The target is a DUF3090 family protein with this sequence: MPRIIYRHQPASRFIVSAIGEPGQREFFMQVKSENNFNTVAIDKGQVIALAERFEELIRELRRGKLATPEDLTAPAVQDDEPLDLPIESDFTVGVISITWENEYVVVNMQAASQDNELLIDDIDYGPDLIVANLKINQIKGFCDRANNVVNAGRPACPFCALPVDPLGHLCPRANGYRR

The starting design is a minibinder of 69 residues: MLYFLAIFAKSELIKFVDGKIRIKKSDGSYKEIDPEKDGIKIPKFEKKDGYEILNIIARSKEALLKILR

Predicted structure:
Amino acid sequence: MPRIIYRHQPASRFIVSAIGEPGQREFFMQVKSENNFNTVAIDKGQVIALAERFEELIRELRRGKLATPEDLTAPAVQDDEPLDLPIESDFTVGVISITWENEYVVVNMQAASQDNELLIDDIDYGPDLIVANLKINQIKGFCDRANNVVNAGRPACPFCALPVDPLGHLCPRANGYRR
Amino acid sequence: MLYFLAIFAKSELIKFVDGKIRIKKSDGSYKEIDPEKDGIKIPKFEKKDGYEILNIIARSKEALLKILR
């Protein structure tokens, strides 16, 4: 089966968001470079695991002096903007790998399959793959956003970004209209 | 130079047997990796919230690719 490999080397955007009702939220990630982006479906546990591994990788890079002080101290990228439209997943994530290569954090996200064998990006048959090259401050930013999204627990109002519970809320931007 | 790898999957991809790592391949067989012989300093394997996480520090690119191939 021909493999589609989506390359963002480097990526300009690497974010997560959640959509839907509390207890039934769907998680999506977007990876963007220049004029192209990919959207993938991912679950909460994978997001938590990815953020935790990013944090561990940073600690290992610092302890081993494997990254420059400039890269290690660069401030986290702050990206609080919504997902780019349309929100249509290219695939559901099955396997993720993270490496440190050539001063980039390299993230591979492979589509779910029955086998879930991770295939490197020079293999052109198998499940679809996204390859993203990220600077350390981009993965810091991802972790900050992932933490906020995971802990929010509620869908955001599209008008004001305030959480919406099942009974609605008073929306400051929707003219008193309940959401 | 050290090469870091973290692999995590929602499925039963990785087994530990007698101090060796077995990684499930697409054909249903297992690749066996001996950390001592294959240049892996200390493998760490975690099961958390239904995910398997294999954390590896490899001494060479060749050792890392052996795990990925």

The site combines an exposed strand edge, a neighboring helix and an acidic loop. The binder's first strand pairs with that edge, its A6 and F8 making backbone hydrogen bonds to the target's I98 and I96. Binder F4 and F8 lean against the target helix, which offers nonpolar side chains such as A49 and L57 alongside charged ones such as E52 and R53. On the other side, binder S26 and L68 meet the target loop at E117 and I120, respectively.

All structures here are predictions, and each mutation's effect on binding is computed from them rather than measured. Every design mutates the incumbent, meaning the best binder so far, and is compared with it.

The first design carries N55D, which is predicted to be advantageous. On the binder's sixth strand, the asparagine only grazes the target's R53, whereas the aspartate forms a salt bridge with it. The two side chains are nearly the same shape, so the likely benefit is a negative charge placed where an arginine is already within reach. Nearby, binder F4 gains contact with target I98 and a hydrogen bond from its backbone to target T99, while binder L5 loses its packing against T99. This design becomes the incumbent.

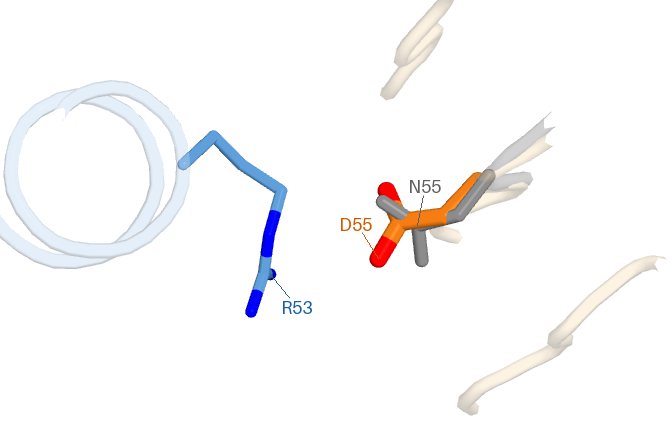
N55D beside the target's R53, with the old side chain in gray, the new one in orange and the target residue in blue. The close-ups each come from a single predicted structure, whose polar contacts are dashed; the text goes by what most predictions agree on, which may be fewer bonds.

L68D, in the binder's helix, is expected to hurt. The leucine rests against the target's I120. The aspartate still reaches that residue and even hydrogen-bonds to its backbone, but it brings a negative charge close to the target's D121. Binder R69 also loses its contact with I120 and its salt bridge to target D122. Repulsion from the acidic loop probably outweighs the new hydrogen bond.

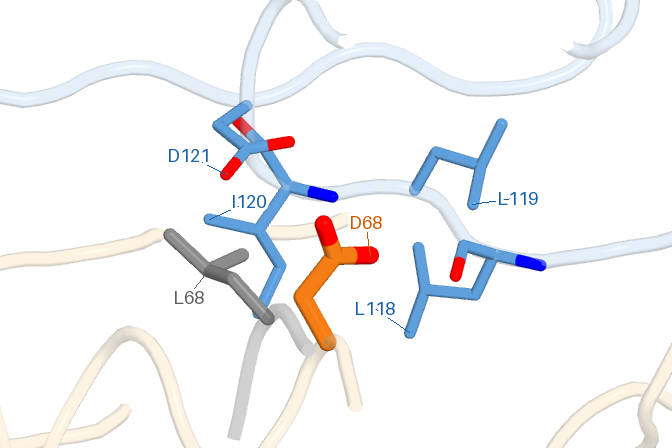
L68D with the target's L118, L119, I120 and D121.

The loop mutation S11L is predicted to be severely damaging. In the incumbent, this serine only brushes the target's D115 and N116, yet with leucine the binder can no longer be placed reliably on the target. A larger, nonpolar side chain may suit these polar neighbors poorly, but such light contacts do not explain so large an effect.

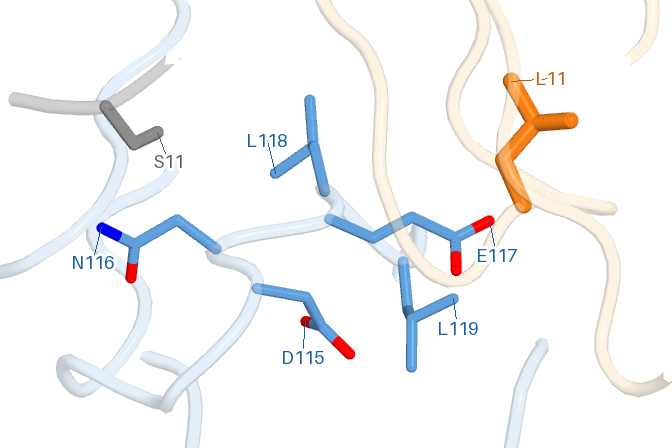
S11L, laid onto the incumbent's pose, with target residues D115 through L119.

The next design combines A6D, F8Y, K10E and Y51W, and is expected to hurt badly. The prediction yields no dependable binding arrangement. In the incumbent, binder A6 and F8 pair with the target strand, K10 lies near target D43, and Y51 hydrogen-bonds to D43 and to the backbone of target Q46. Much of the interface changes at once, so no single mutation can take the blame.

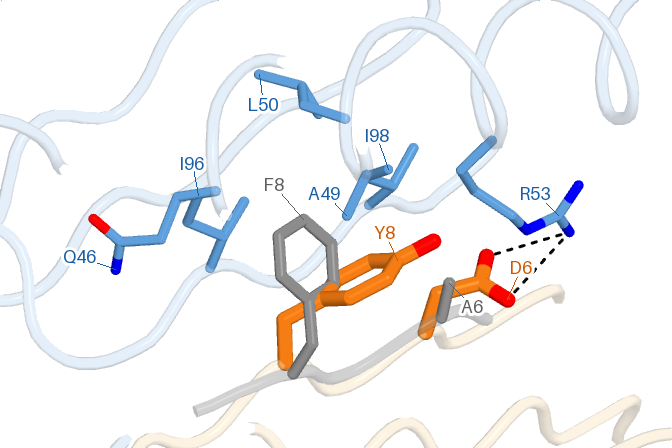
F8Y and A6D among the target's Q46, A49, L50, R53, I96 and I98.

With S26Q, the predicted effect is damaging. From a binder loop, the serine touches the target's D115 and hydrogen-bonds to its E117 through both backbone and side chain. Glutamine loses those bonds and only skims the target loop. It is polar too, but its extra length probably puts its bonding groups out of position.

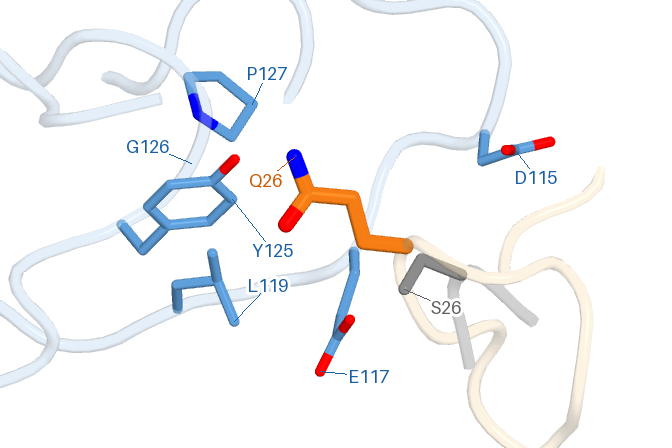
S26Q near the target's D115, E117, Y125 and G126.

On its own, A6D is expected to hurt. Like the alanine, the aspartate lies against target R53 and keeps the backbone hydrogen bond to target I98, while binder L13 picks up a contact with target N116. No lost contact accounts for the result. The aspartate makes no salt bridge with R53 here, so one possibility is that a charge costs more than it returns this close to the paired strands.

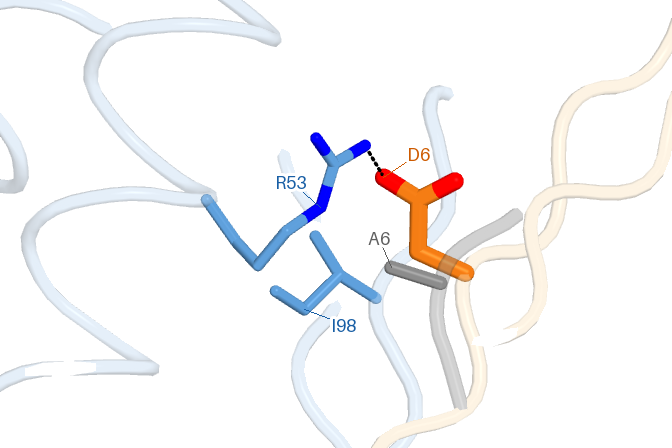
A6D with the target's R53 and I98.

F8Y alone is predicted to be damaging. The phenylalanine nestles among the target's A49, L50, R53 and I96. Tyrosine instead sits by target G45, Q46 and A49, hydrogen-bonding to the Q46 backbone, and the binder shifts. The backbone bonds to target I96 and I98 disappear, as does the bond from the backbone of binder S26 to target E117. The added hydroxyl seems not to fit the largely nonpolar pocket, and accommodating it elsewhere appears to cost the strand pairing.

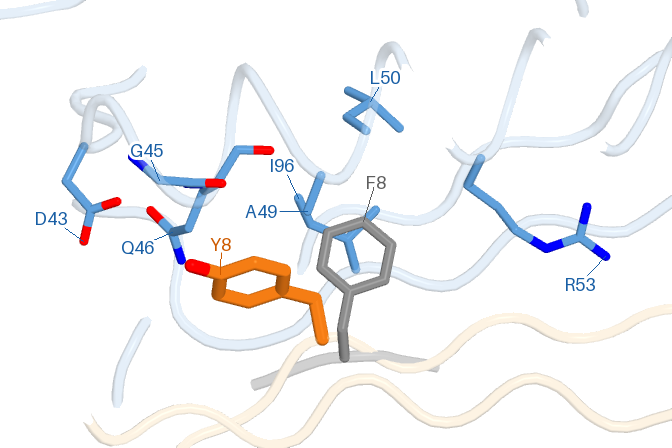
F8Y with the target's G45, Q46, A49, L50, R53 and I96.

Together, L2S, L5Q, K61S and L64Y are predicted to be very damaging. The three binder leucines have only glancing contacts: L2 with target L66, L5 with target S97 and I98, and L64 with target T99. Binder K61 forms a salt bridge with target E101, which serine cannot replace. That loss may contribute, but no trustworthy complex emerges and the four effects cannot be separated.

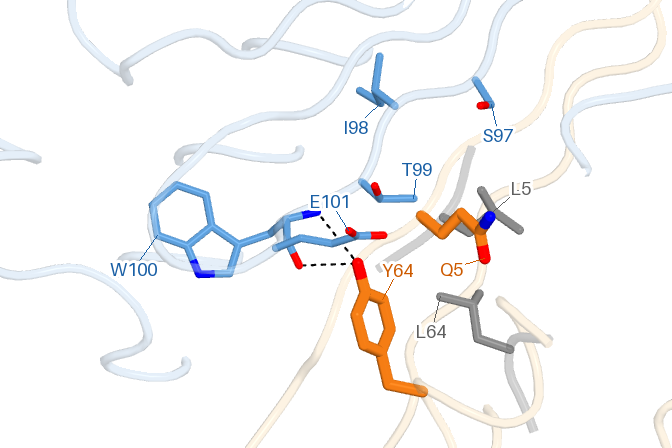
L5Q and L64Y along target residues S97 through E101.

Y51H, on the binder's sixth strand, is expected to hurt. Histidine preserves the hydrogen bond to target D43 and some packing against target Q46, but gives up the tyrosine's bond to the Q46 backbone and its contact with target G45. Farther off, binder F4 loses its bond to target T99. The smaller ring apparently cannot span this end of the target helix as tyrosine does.

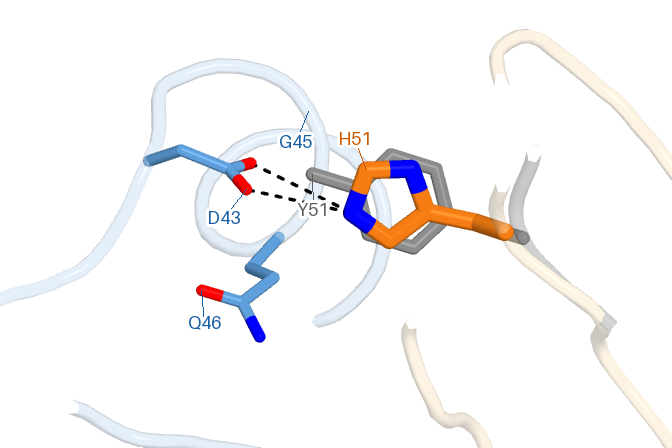
Y51H next to the target's D43, G45 and Q46.

A design with A6D, I14P, K25N and D55Y is expected to hurt greatly. Its position on the target is too uncertain to read new contacts from. D55Y removes the charge that pairs with target R53, K25N shortens a side chain that rests on target E117, and A6D is unfavorable alone. Binder I14 has no consistent target contact, though proline could disrupt its strand. Any of these may contribute.

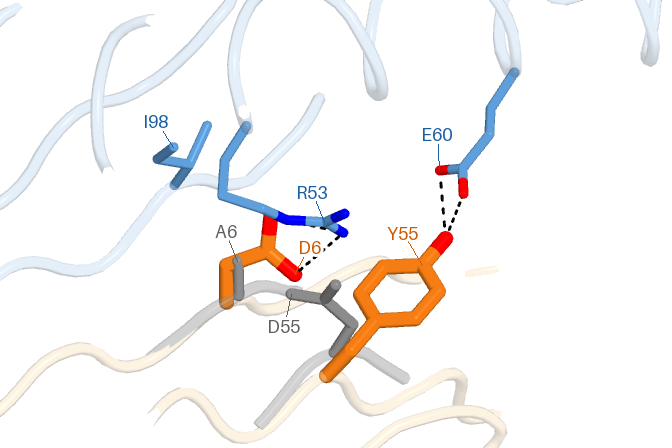
A6D and D55Y with the target's R53, E60 and I98.

The prediction for E46Q, on the binder's fifth strand, is that it is damaging. The glutamate sits at the edge of contact with target R53, while the glutamine makes no lasting contact, and binder F4 comes away from target I98. Losing a longer-range attraction to the arginine is a plausible cause, although the contacts offer little evidence.

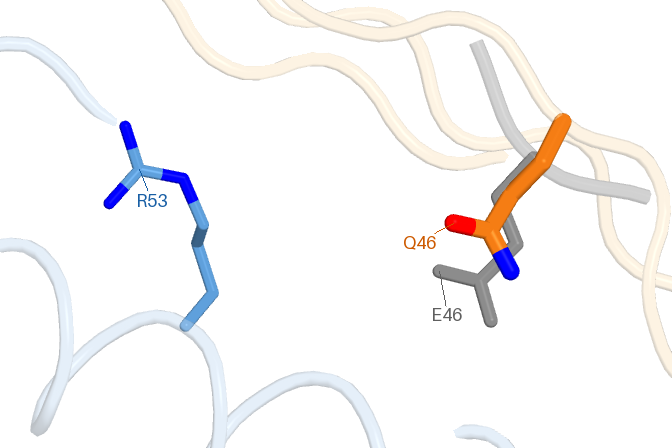
The binder's E46Q and the target's R53.

Combining F4V, A6V, F8Y and D55E is expected to hurt. Binder E55 retains the salt bridge to target R53, but the first strand loosens. Valine at position 4 lacks the phenylalanine's packing against target E56, L57 and I98, positions 6 and 8 lose their backbone bonds, and binder A9 leaves target V95. Whichever mutation is responsible, the salt bridge does not seem enough to hold the strands together.

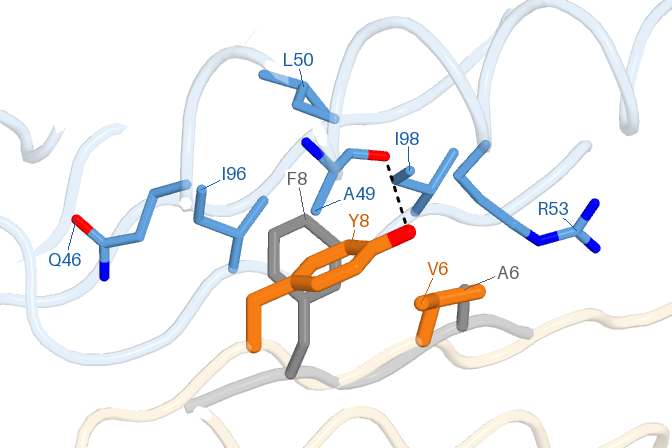
F8Y and A6V among the target's Q46, A49, L50, R53, I96 and I98.

The combination of F8L, I40L, I57Q and A58S is predicted to be advantageous. Leucine at position 8 fits against target Q46, A49 and I96 and, unlike tyrosine, preserves the backbone bond to I96. Binder Q57 hydrogen-bonds to target E60, which the isoleucine hardly reaches, while positions 40 and 58 stay off the interface. Binder L13 gains contacts with the target loop, and F4 trades target I98 and T99 for L66. The gain cannot be assigned to one mutation, but position 8 evidently need not be aromatic. All four join N55D in the new incumbent.

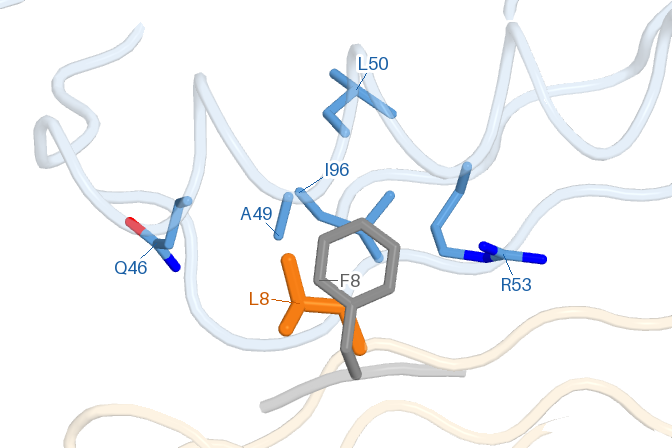
F8L with the target's Q46, A49, L50, R53 and I96.

M1E, at the binder's N-terminus, is expected to help. Neither methionine nor glutamate makes a persistent contact with the target. Elsewhere, binder K48 forms a salt bridge with target E52, and binder Q57 loses its bond to target E60. The effect may be indirect, since the contacts give no clear explanation. M1E is carried forward into the incumbent.

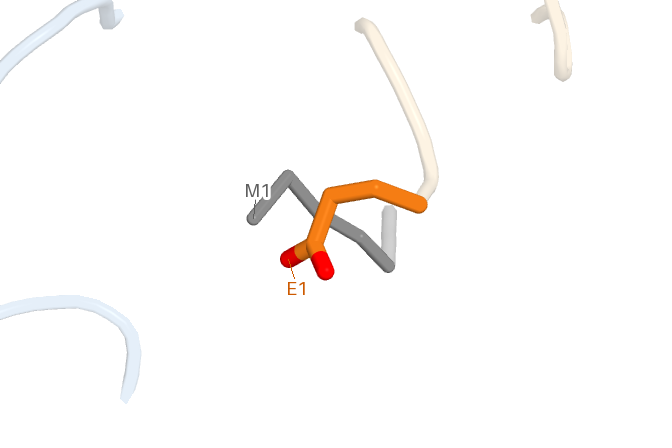
M1E, with no target residue close enough to be drawn.

D49E is predicted to be tolerated, with essentially no change. The aspartate, in a binder loop, stays clear of the target, and the longer glutamate just reaches target G45 and I48. Keeping the same charge at the rim of the site seems to matter little, and the incumbent retains D49.

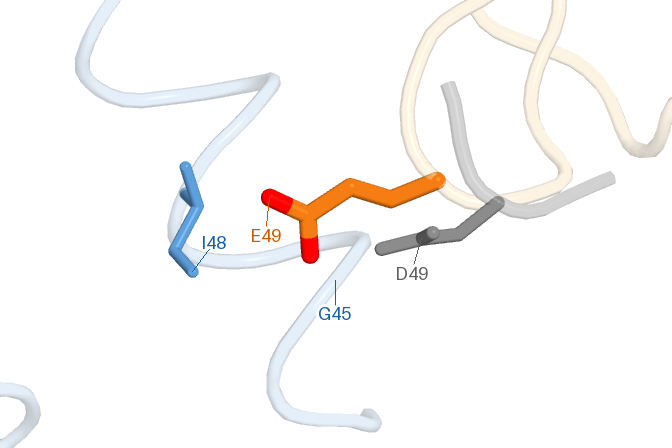
D49E near the target's G45 and I48.

A design carrying A6D, I14F, S26N and L65R is predicted to be damaging. Its contacts look attractive: binder D6 now forms a salt bridge with target R53, N26 hydrogen-bonds to target E117, and R65 pairs with target E101 while still touching I120. Against that, binder positions 14 and 23 lose touch with target L118, although L68 gains it. These contacts do not readily explain the outcome. A6D is a suspect given its effect alone, and the design shows that added salt bridges need not improve a prediction.

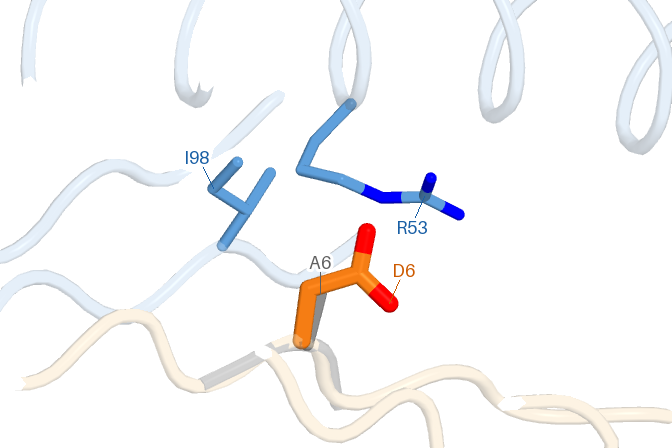
A6D beside the target's R53 and I98.

L5Y, K48H, L65R and R69Q together are expected to hurt severely. Binder Y5 keeps the leucine's contact with target I120 and adds T99, but the other positions all give something up. K48H loses the salt bridge to target E52, R69Q loses the one to target D121, and L65R leaves the leucine's place against target I120 and D121. Weakening contacts on both the helix and the loop plausibly explains the large drop, though the individual shares are unknown.

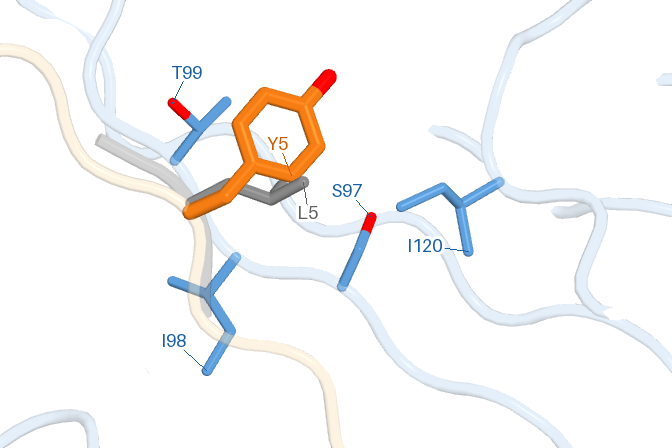
L5Y with the target's S97, I98, T99 and I120.

The best design overall carries M1E, F8L, I40L, N55D, I57Q and A58S. It is predicted to be far better than the start, and its interface is modelled with confidence.

Its sequence is: ELYFLAILAKSELIKFVDGKIRIKKSDGSYKEIDPEKDGLKIPKFEKKDGYEILDIQSRSKEALLKILR

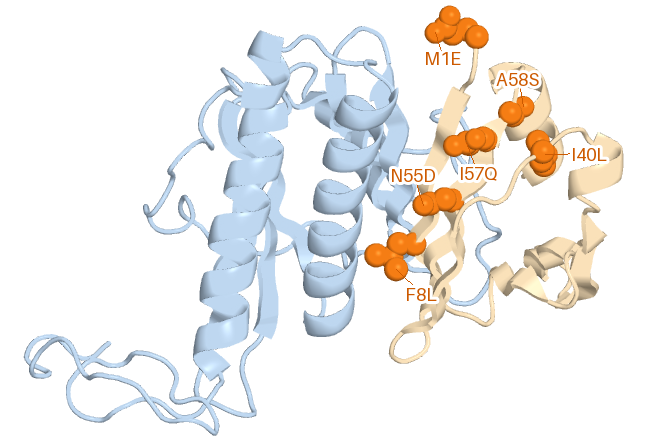
The whole final complex, with the target in pale blue, the binder in pale orange and the side chains that differ from the start as orange spheres.

Against this target, the predictions favor a binder strand that pairs with the target's I96 and I98 through positions 8 and 6. They prefer a small, uncharged alanine at 6 and a nonpolar leucine or phenylalanine at 8, with binder F4 covering the target's L57 and L66. Along the target helix, they favor acidic side chains at binder positions 55 and 46 near R53, and a tyrosine at 51 to reach target D43 and Q46. At the target loop, they prefer a short serine at binder position 26 for E117 and a leucine at 68 for I120, which binder L5, I7 and L65 also surround. The best design's K48, K61 and R69 pair with the target's E52, E101 and D121, though none is tested alone.

The changes these predictions argue against in the binder are aspartate at 6 or 68, tyrosine at 8, leucine at 11, glutamine at 26 or 46, and histidine at 51. More broadly, they favor keeping the strand pairing and nonpolar packing intact, and adding charge where an opposite charge is already within reach at the side of the paired strands.